Biochemist: The target is an ArsR regulatory protein from Nocardiopsis sp. JB363, or possibly one domain of it. Its sequence is MASPEAESARAALPNAEGVEAVIETARAFADPTRLRISLALKGAGELCVSDLAWICSIRQNLASHHLRRLRAAALVGSRREGTVILYRLRPLAVELLGLLVPEPEDPAQGQG

The starting design is a 71-residue minibinder: MSREEAERFMIEAMEYVIILILLQRIIGLSRSFIEAQMKGLIREAEERGNEEALRFLREVKERIMRAADRQ

In silico complex, binder last:
């Protein structure tokens, strides 16, 4: 007789699409620029593409490309506010950042 | 080891760690399996002399093992 835990694990087994989603999520997140975007979103809550481009020191079309990659992997969500699209981390991305990013050695530098 | 090689290792290790985290959430990988994988990555970082990756992996291992213990 299977334990309740064994039954839950079986029900959660990924099919081929689930395995592919795991790999794509990992690839989408393990990127220096997308990690910087994700950290900016974690800190600010919601940001538009122009703010993210400025924070990450990249062109806006490149920031837009990275956000599409993150959204396709279900790591960020977006909502329209008037003519502006605001991005935010989805709960999975918040959890991944909490596990992956060690306590930073980047404290606030004076009033720089 | 070149800076490029060190950065590539860090990205690949992070990718592998994310896969472990996601699989653990979905199918409940055993604690011993996860621990062995993290120890393997740490050993590889040590062998490469990649101090940044070593610090990253050690801290991530602590967080992952704590999360696994809550399951």
């Amino acid at each position: 007789m299977a334990s309740p835990e064994a039954e839950s694990a079986r029900a959660a087994l990924p099919n081929a699409e689930g395995v592919e989603a795991v790999i794509e999520t990992a690839r989408a997140f393990a990127d220096p620029t997308r990690l910087r975007i994700s950290l900016a979103l974690k800190g600010a809550g919601e940001l538009c593409v122009s703010d993210l481009a400025w924070i990450c020191s990249i062109r806006q079309n490149l920031a837009s490309h990275h956000l599409r990659r993150l959204r396709a992997a279900a790591l960020v969500g977006s909502r329209r506010e008037g003519t502006v699209i605001l991005y935010r981390l989805r709960p999975l991305a918040v959890e991944l950042l909490g596990l992956l990013v060690p306590e930073p050695e980047d404290p606030a530098q004076g009033q720089g | 080891m070149s800076r490029e090689e060190a950065e590539r290792f860090m990205i690949e290790a992070m990718e592998y760690v994310i896969i472990l985290i996601l699989l653990q959430r979905i199918i409940g990988l055993s604690r011993s399996f996860i621990e062995a994988q993290m120890k393997g990555l740490i050993r590889e970082a040590e062998e490469r002399g990649n101090e940044e990756a070593l610090r990253f992996l050690r801290e991530v291992k602590e967080r992952i093992m704590r999360a696994a213990d809550r399951q």

What is the site like?

Structural biologist: It is mostly helical and nonpolar. The target contributes V22, A26, F29, L92, L96, L99 and L100 from helices and P14, A30 and P102 from loops, with charges at R27 and E95. The binder faces it with helices 1 and 3. All the structures are computed, and every verdict on binding is a prediction from a modeled interface, not a measurement.

Biochemist: Take the starting design as the reference, meaning the best so far. What does L22F+R63M do?

Structural biologist: Predicted affinity decreases sharply. In the reference, binder L22 in helix 1 rests against target V22, T25 and L92, while R63 in helix 3 touches target L99 and P102 and hydrogen bonds to the L99 backbone. The candidate has no reliable placement, so its contacts cannot be read, and neither replacement can be singled out.

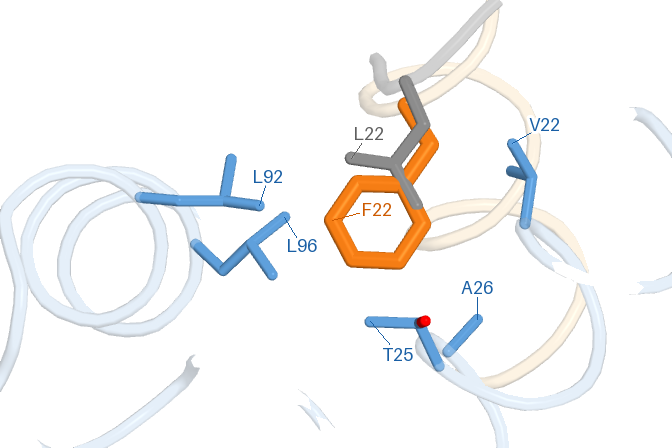
L22F near target V22, T25, A26, L92 and L96, with the old side chain gray, the new one orange and target residues blue. In every panel, a dashed line is a polar contact in that particular model; the discussion ignores those that don't recur across predictions.

Biochemist: What about E15D+L22A, both in helix 1?

Structural biologist: This is expected to be a much weaker binder. Binder E15 normally lies against target A26 and forms a salt bridge with target R27. Aspartate keeps the charge with less reach, and alanine removes most of the leucine's packing surface. Either could matter, but the pose is too uncertain to say.

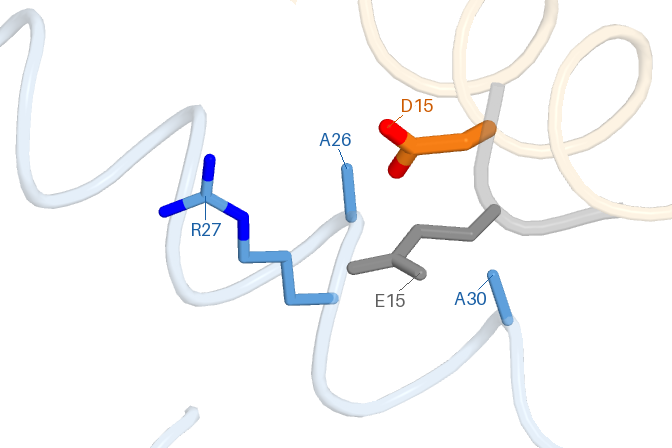
E15D beside target A26, R27 and A30.

Biochemist: And F56L, in helix 3?

Structural biologist: It is predicted to weaken binding. The phenylalanine sits against target L100, whereas leucine touches P102 instead, and binder R63 loses its hydrogen bond to the target L99 backbone. The larger ring may help seat this part of the helix.

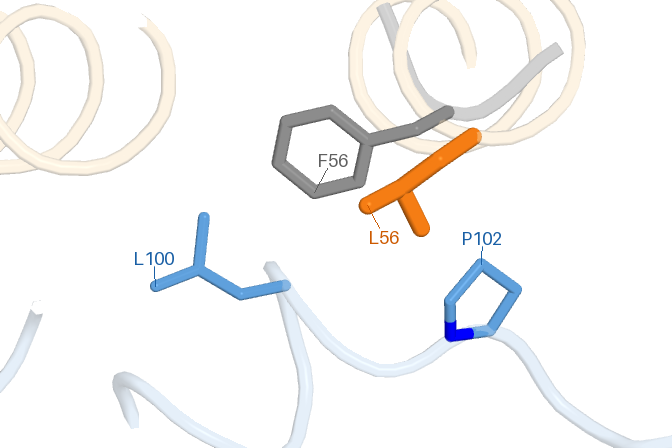
F56L with target L100 and P102.

Biochemist: How does I18V fare in helix 1?

Structural biologist: Predicted affinity is essentially unchanged. Binder I18 nestles among target A26, F29, A30, L96 and L100. Valine keeps A26, F29 and L96. Elsewhere, binder F56 loses target L100, while binder M14 picks up target F29, which may compensate. The reference keeps isoleucine.

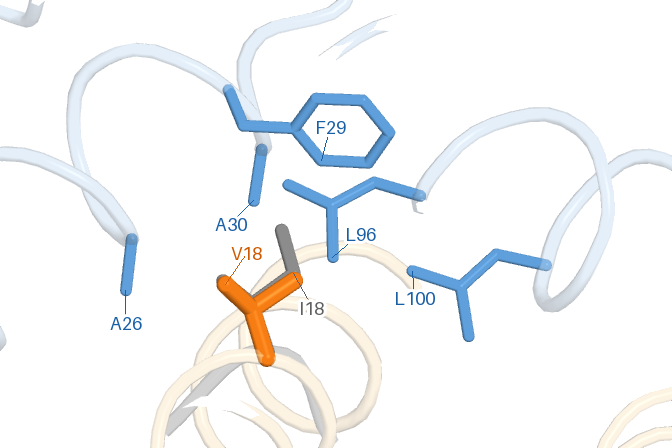
I18V among target A26, F29, A30, L96 and L100.

Biochemist: What happens with L22F+R25F?

Structural biologist: Predicted affinity is far lower. Binder R25, also in helix 1, leans on target L92 and pairs with target E95. Phenylalanine cannot make that salt bridge, and neighboring rings might crowd the interface. With no trustworthy pose and both positions changed, that remains conjecture.

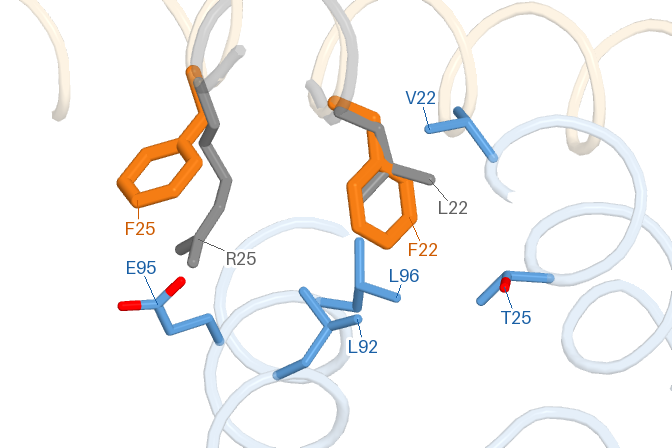
L22F+R25F with target V22, T25, L92, E95 and L96.

Biochemist: And I64A+A67E, toward the end of helix 3?

Structural biologist: That candidate is expected to be a weaker binder. Both original residues only graze target L99, and neither new one holds a consistent contact. Such small differences explain little. Losing isoleucine might loosen the binder's own packing, or glutamate might be unwelcome near target E95, but the effects are not separated.

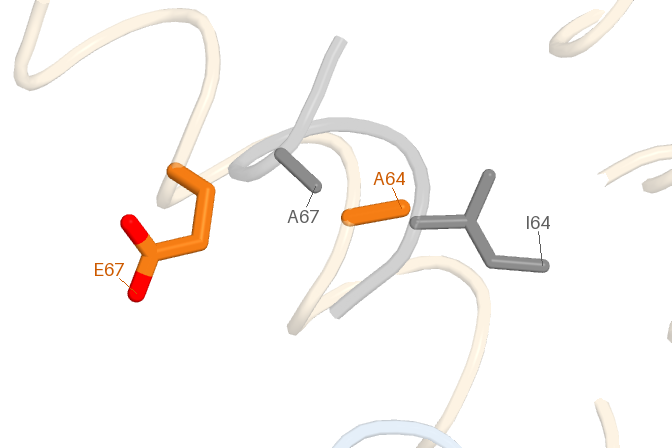
I64A+A67E, with the old binder overlaid on the new pose and no target residue close enough to draw.

Biochemist: What does E15L do?

Structural biologist: Predicted affinity decreases. Leucine still touches target A26 and R27 and adds A30, but the salt bridge with R27 is gone. The extra nonpolar contact apparently does not make up for the charge.

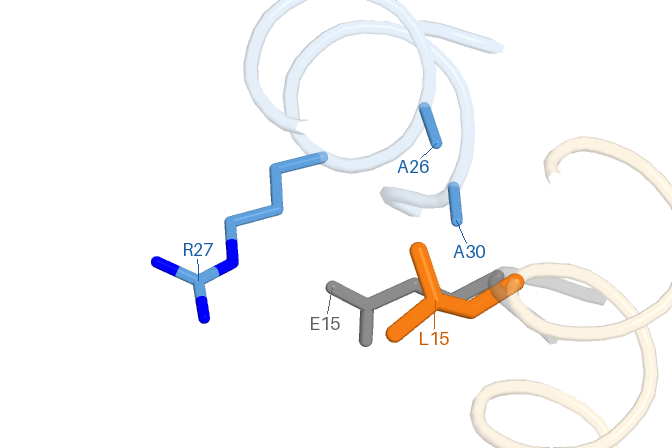
E15L beside target A26, R27 and A30.

Biochemist: How about I27R, at the far end of helix 1?

Structural biologist: Predicted affinity stays about level. Isoleucine rests on target P14, while arginine merely brushes P14 and N15. That loop contact seems to contribute little, and the replacement is not kept.

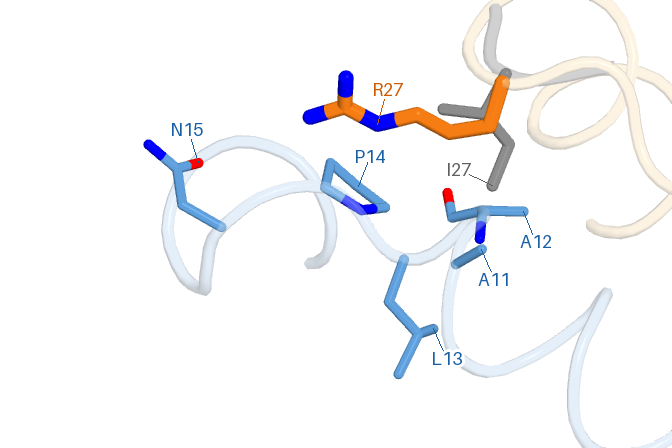
I27R near target A12, L13, P14 and N15, with the old binder overlaid on the new pose.

Biochemist: And R63K?

Structural biologist: It is predicted to weaken binding, although the charge is the same. Lysine still lies against target L99, but it loses P102 and hydrogen bonds to the backbone of G98 and V101 instead of L99. Arginine's broad, flat guanidinium group may be better at combining packing with hydrogen bonding here.

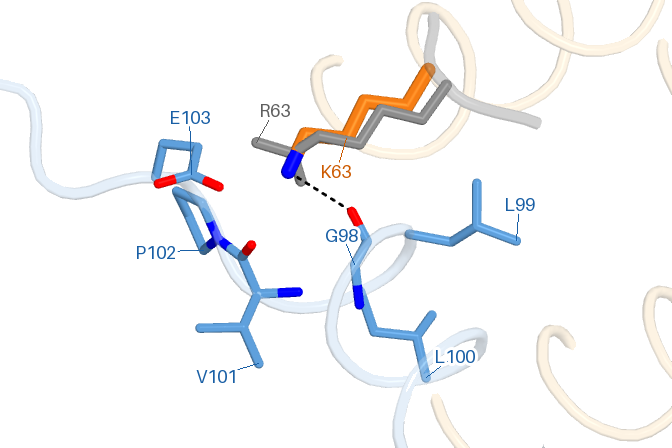
R63K alongside target G98 through E103.

Biochemist: What comes of F56W?

Structural biologist: Predicted affinity increases. Tryptophan keeps the packing against target L100 and adds a hydrogen bond to its backbone, using a ring NH that phenylalanine lacks. Binder R63 also gains a hydrogen bond to the target G98 backbone. These additions plausibly account for the gain, and this candidate becomes the reference.

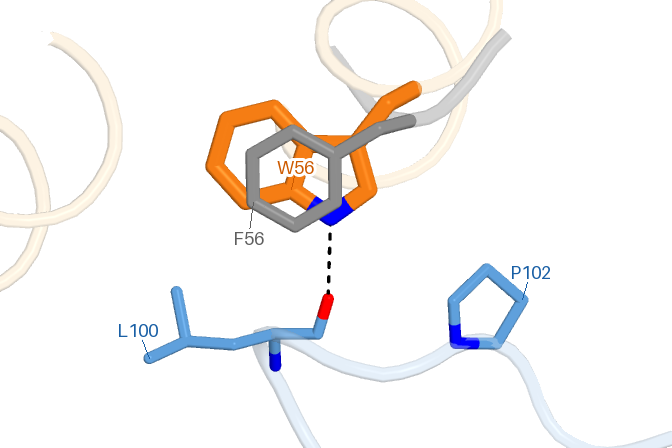
F56W with target L100 and P102.

Biochemist: On that background, what does I27K do?

Structural biologist: It makes no appreciable difference to predicted affinity. Isoleucine here touches target L13 and P14, and lysine retains only P14. As with arginine, the position appears to tolerate a long, charged side chain. The reference keeps I27.

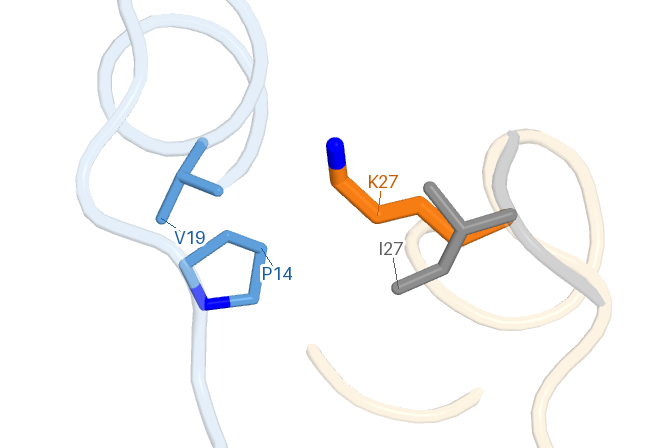
I27K near target P14 and V19, with the old binder overlaid on the new pose.

Biochemist: And E59R, in helix 3?

Structural biologist: Predicted affinity holds roughly steady. Both side chains lie against target P102, presumably through their aliphatic stems, which would explain why reversing the charge matters so little. E59 stays.

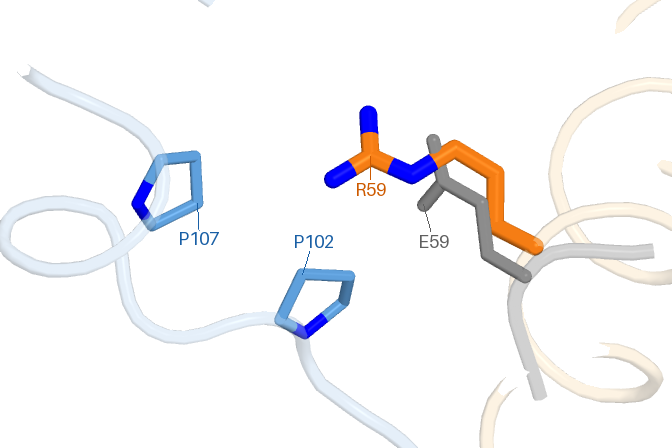
E59R near target P102 and P107.

Biochemist: How does W56S compare?

Structural biologist: Its predicted affinity is lower. Serine gives up both the packing and the hydrogen bond at target L100 and only skims P102. It can donate a hydrogen bond but is probably too short to reach. Together with leucine, it suggests this position needs a large aromatic side chain.

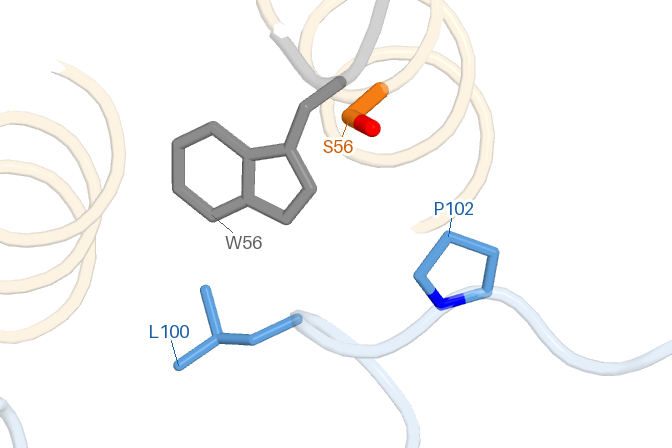
W56S with target L100 and P102.

Biochemist: What about L22F by itself?

Structural biologist: Predicted affinity decreases steeply. The ring touches the same target residues as leucine, V22, T25 and L92, but the surrounding interface shifts. Binder I19 loses target A26, and binder I21 loses target L96 and L99, while binder I11 and M14 gain target D31 and F29, respectively. I infer that the bulky ring props helix 1 away from part of the site. It could be enough to explain the earlier pairs containing L22F, though it does not clear their other replacements.

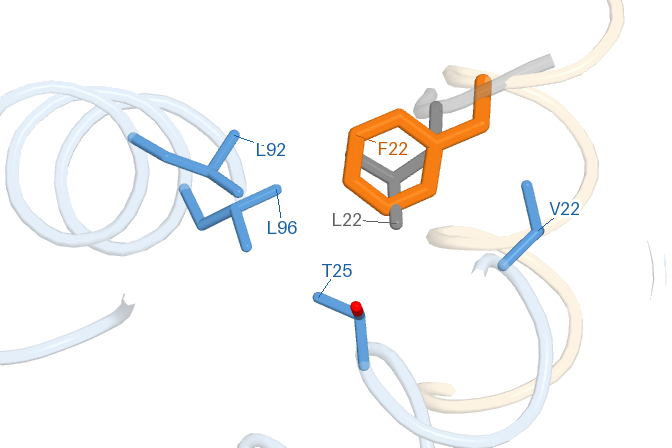
L22F with target V22, T25, L92 and L96.

Biochemist: And L22V?

Structural biologist: Predicted affinity is about the same. The binder's valine touches only target V22, giving up T25 and L92 at no evident cost. This position seems to accept a somewhat smaller aliphatic residue much more readily than an aromatic one. Leucine remains in the reference.

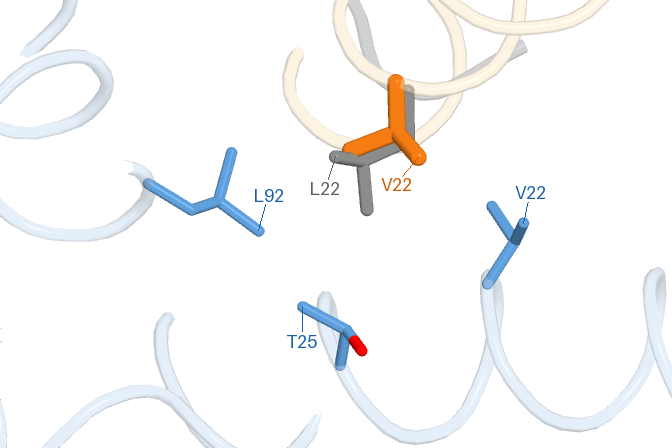
L22V with target V22, T25 and L92.

Biochemist: What does A67Y+A68I do in helix 3?

Structural biologist: It is predicted to strengthen binding. Where binder A67 hardly reaches target L99, tyrosine lies against L99 and E95 and hydrogen bonds to E95. Its ring suits the leucine, and its hydroxyl suits the glutamate. Position 68 has no lasting target contact as alanine or isoleucine. The contacts point to tyrosine, but neither replacement appears alone, so the gain belongs to the pair. Both are carried forward.

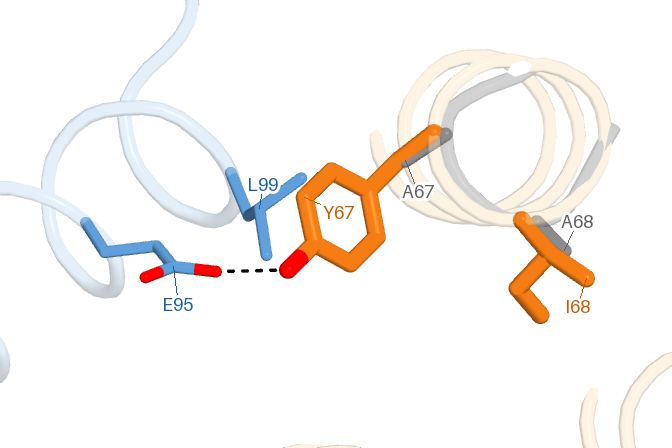
A67Y+A68I with target E95 and L99.

Biochemist: Which design is best overall?

Structural biologist: The one carrying F56W+A67Y+A68I. It has a confidently modeled interface and is expected to be a much stronger binder than the start. Its sequence is MSREEAERFMIEAMEYVIILILLQRIIGLSRSFIEAQMKGLIREAEERGNEEALRWLREVKERIMRYIDRQ

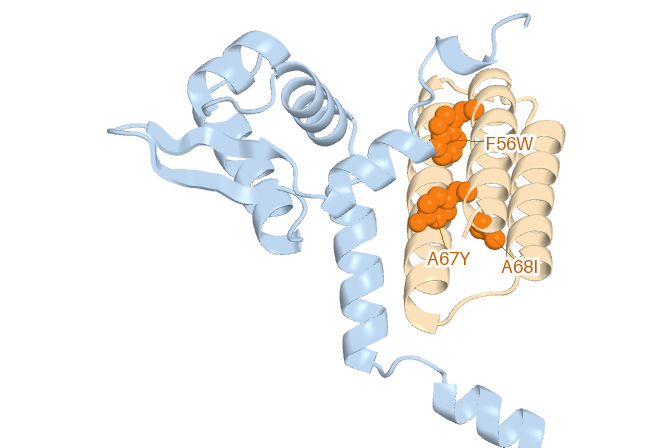
The whole final complex, with the target pale blue, the binder pale orange and side chains that differ from the start as orange spheres.

Biochemist: So what does this target want from a binder?

Structural biologist: The predictions favor a nonpolar face on helix 1, with binder M14, I18, I19, I21 and L22 covering the target's helical patch. Medium-sized aliphatic residues suit binder positions 18 and 22, and valine is tolerated at either. Binder R25 pairs with target E95. Glutamate is favored over leucine at binder position 15, although its salt bridge with target R27 is absent from the final model, so that explanation is tentative. Binder positions 27 and 59 look permissive.

On helix 3, the predictions favor side chains that both pack and hydrogen bond: W56 at target L100, R63 at target G98 and P102, and Y67, introduced with I68, at target E95 and L99. They argue against leucine or serine at binder position 56, lysine at 63, the pairs E15D+L22A and I64A+A67E, and above all phenylalanine at 22.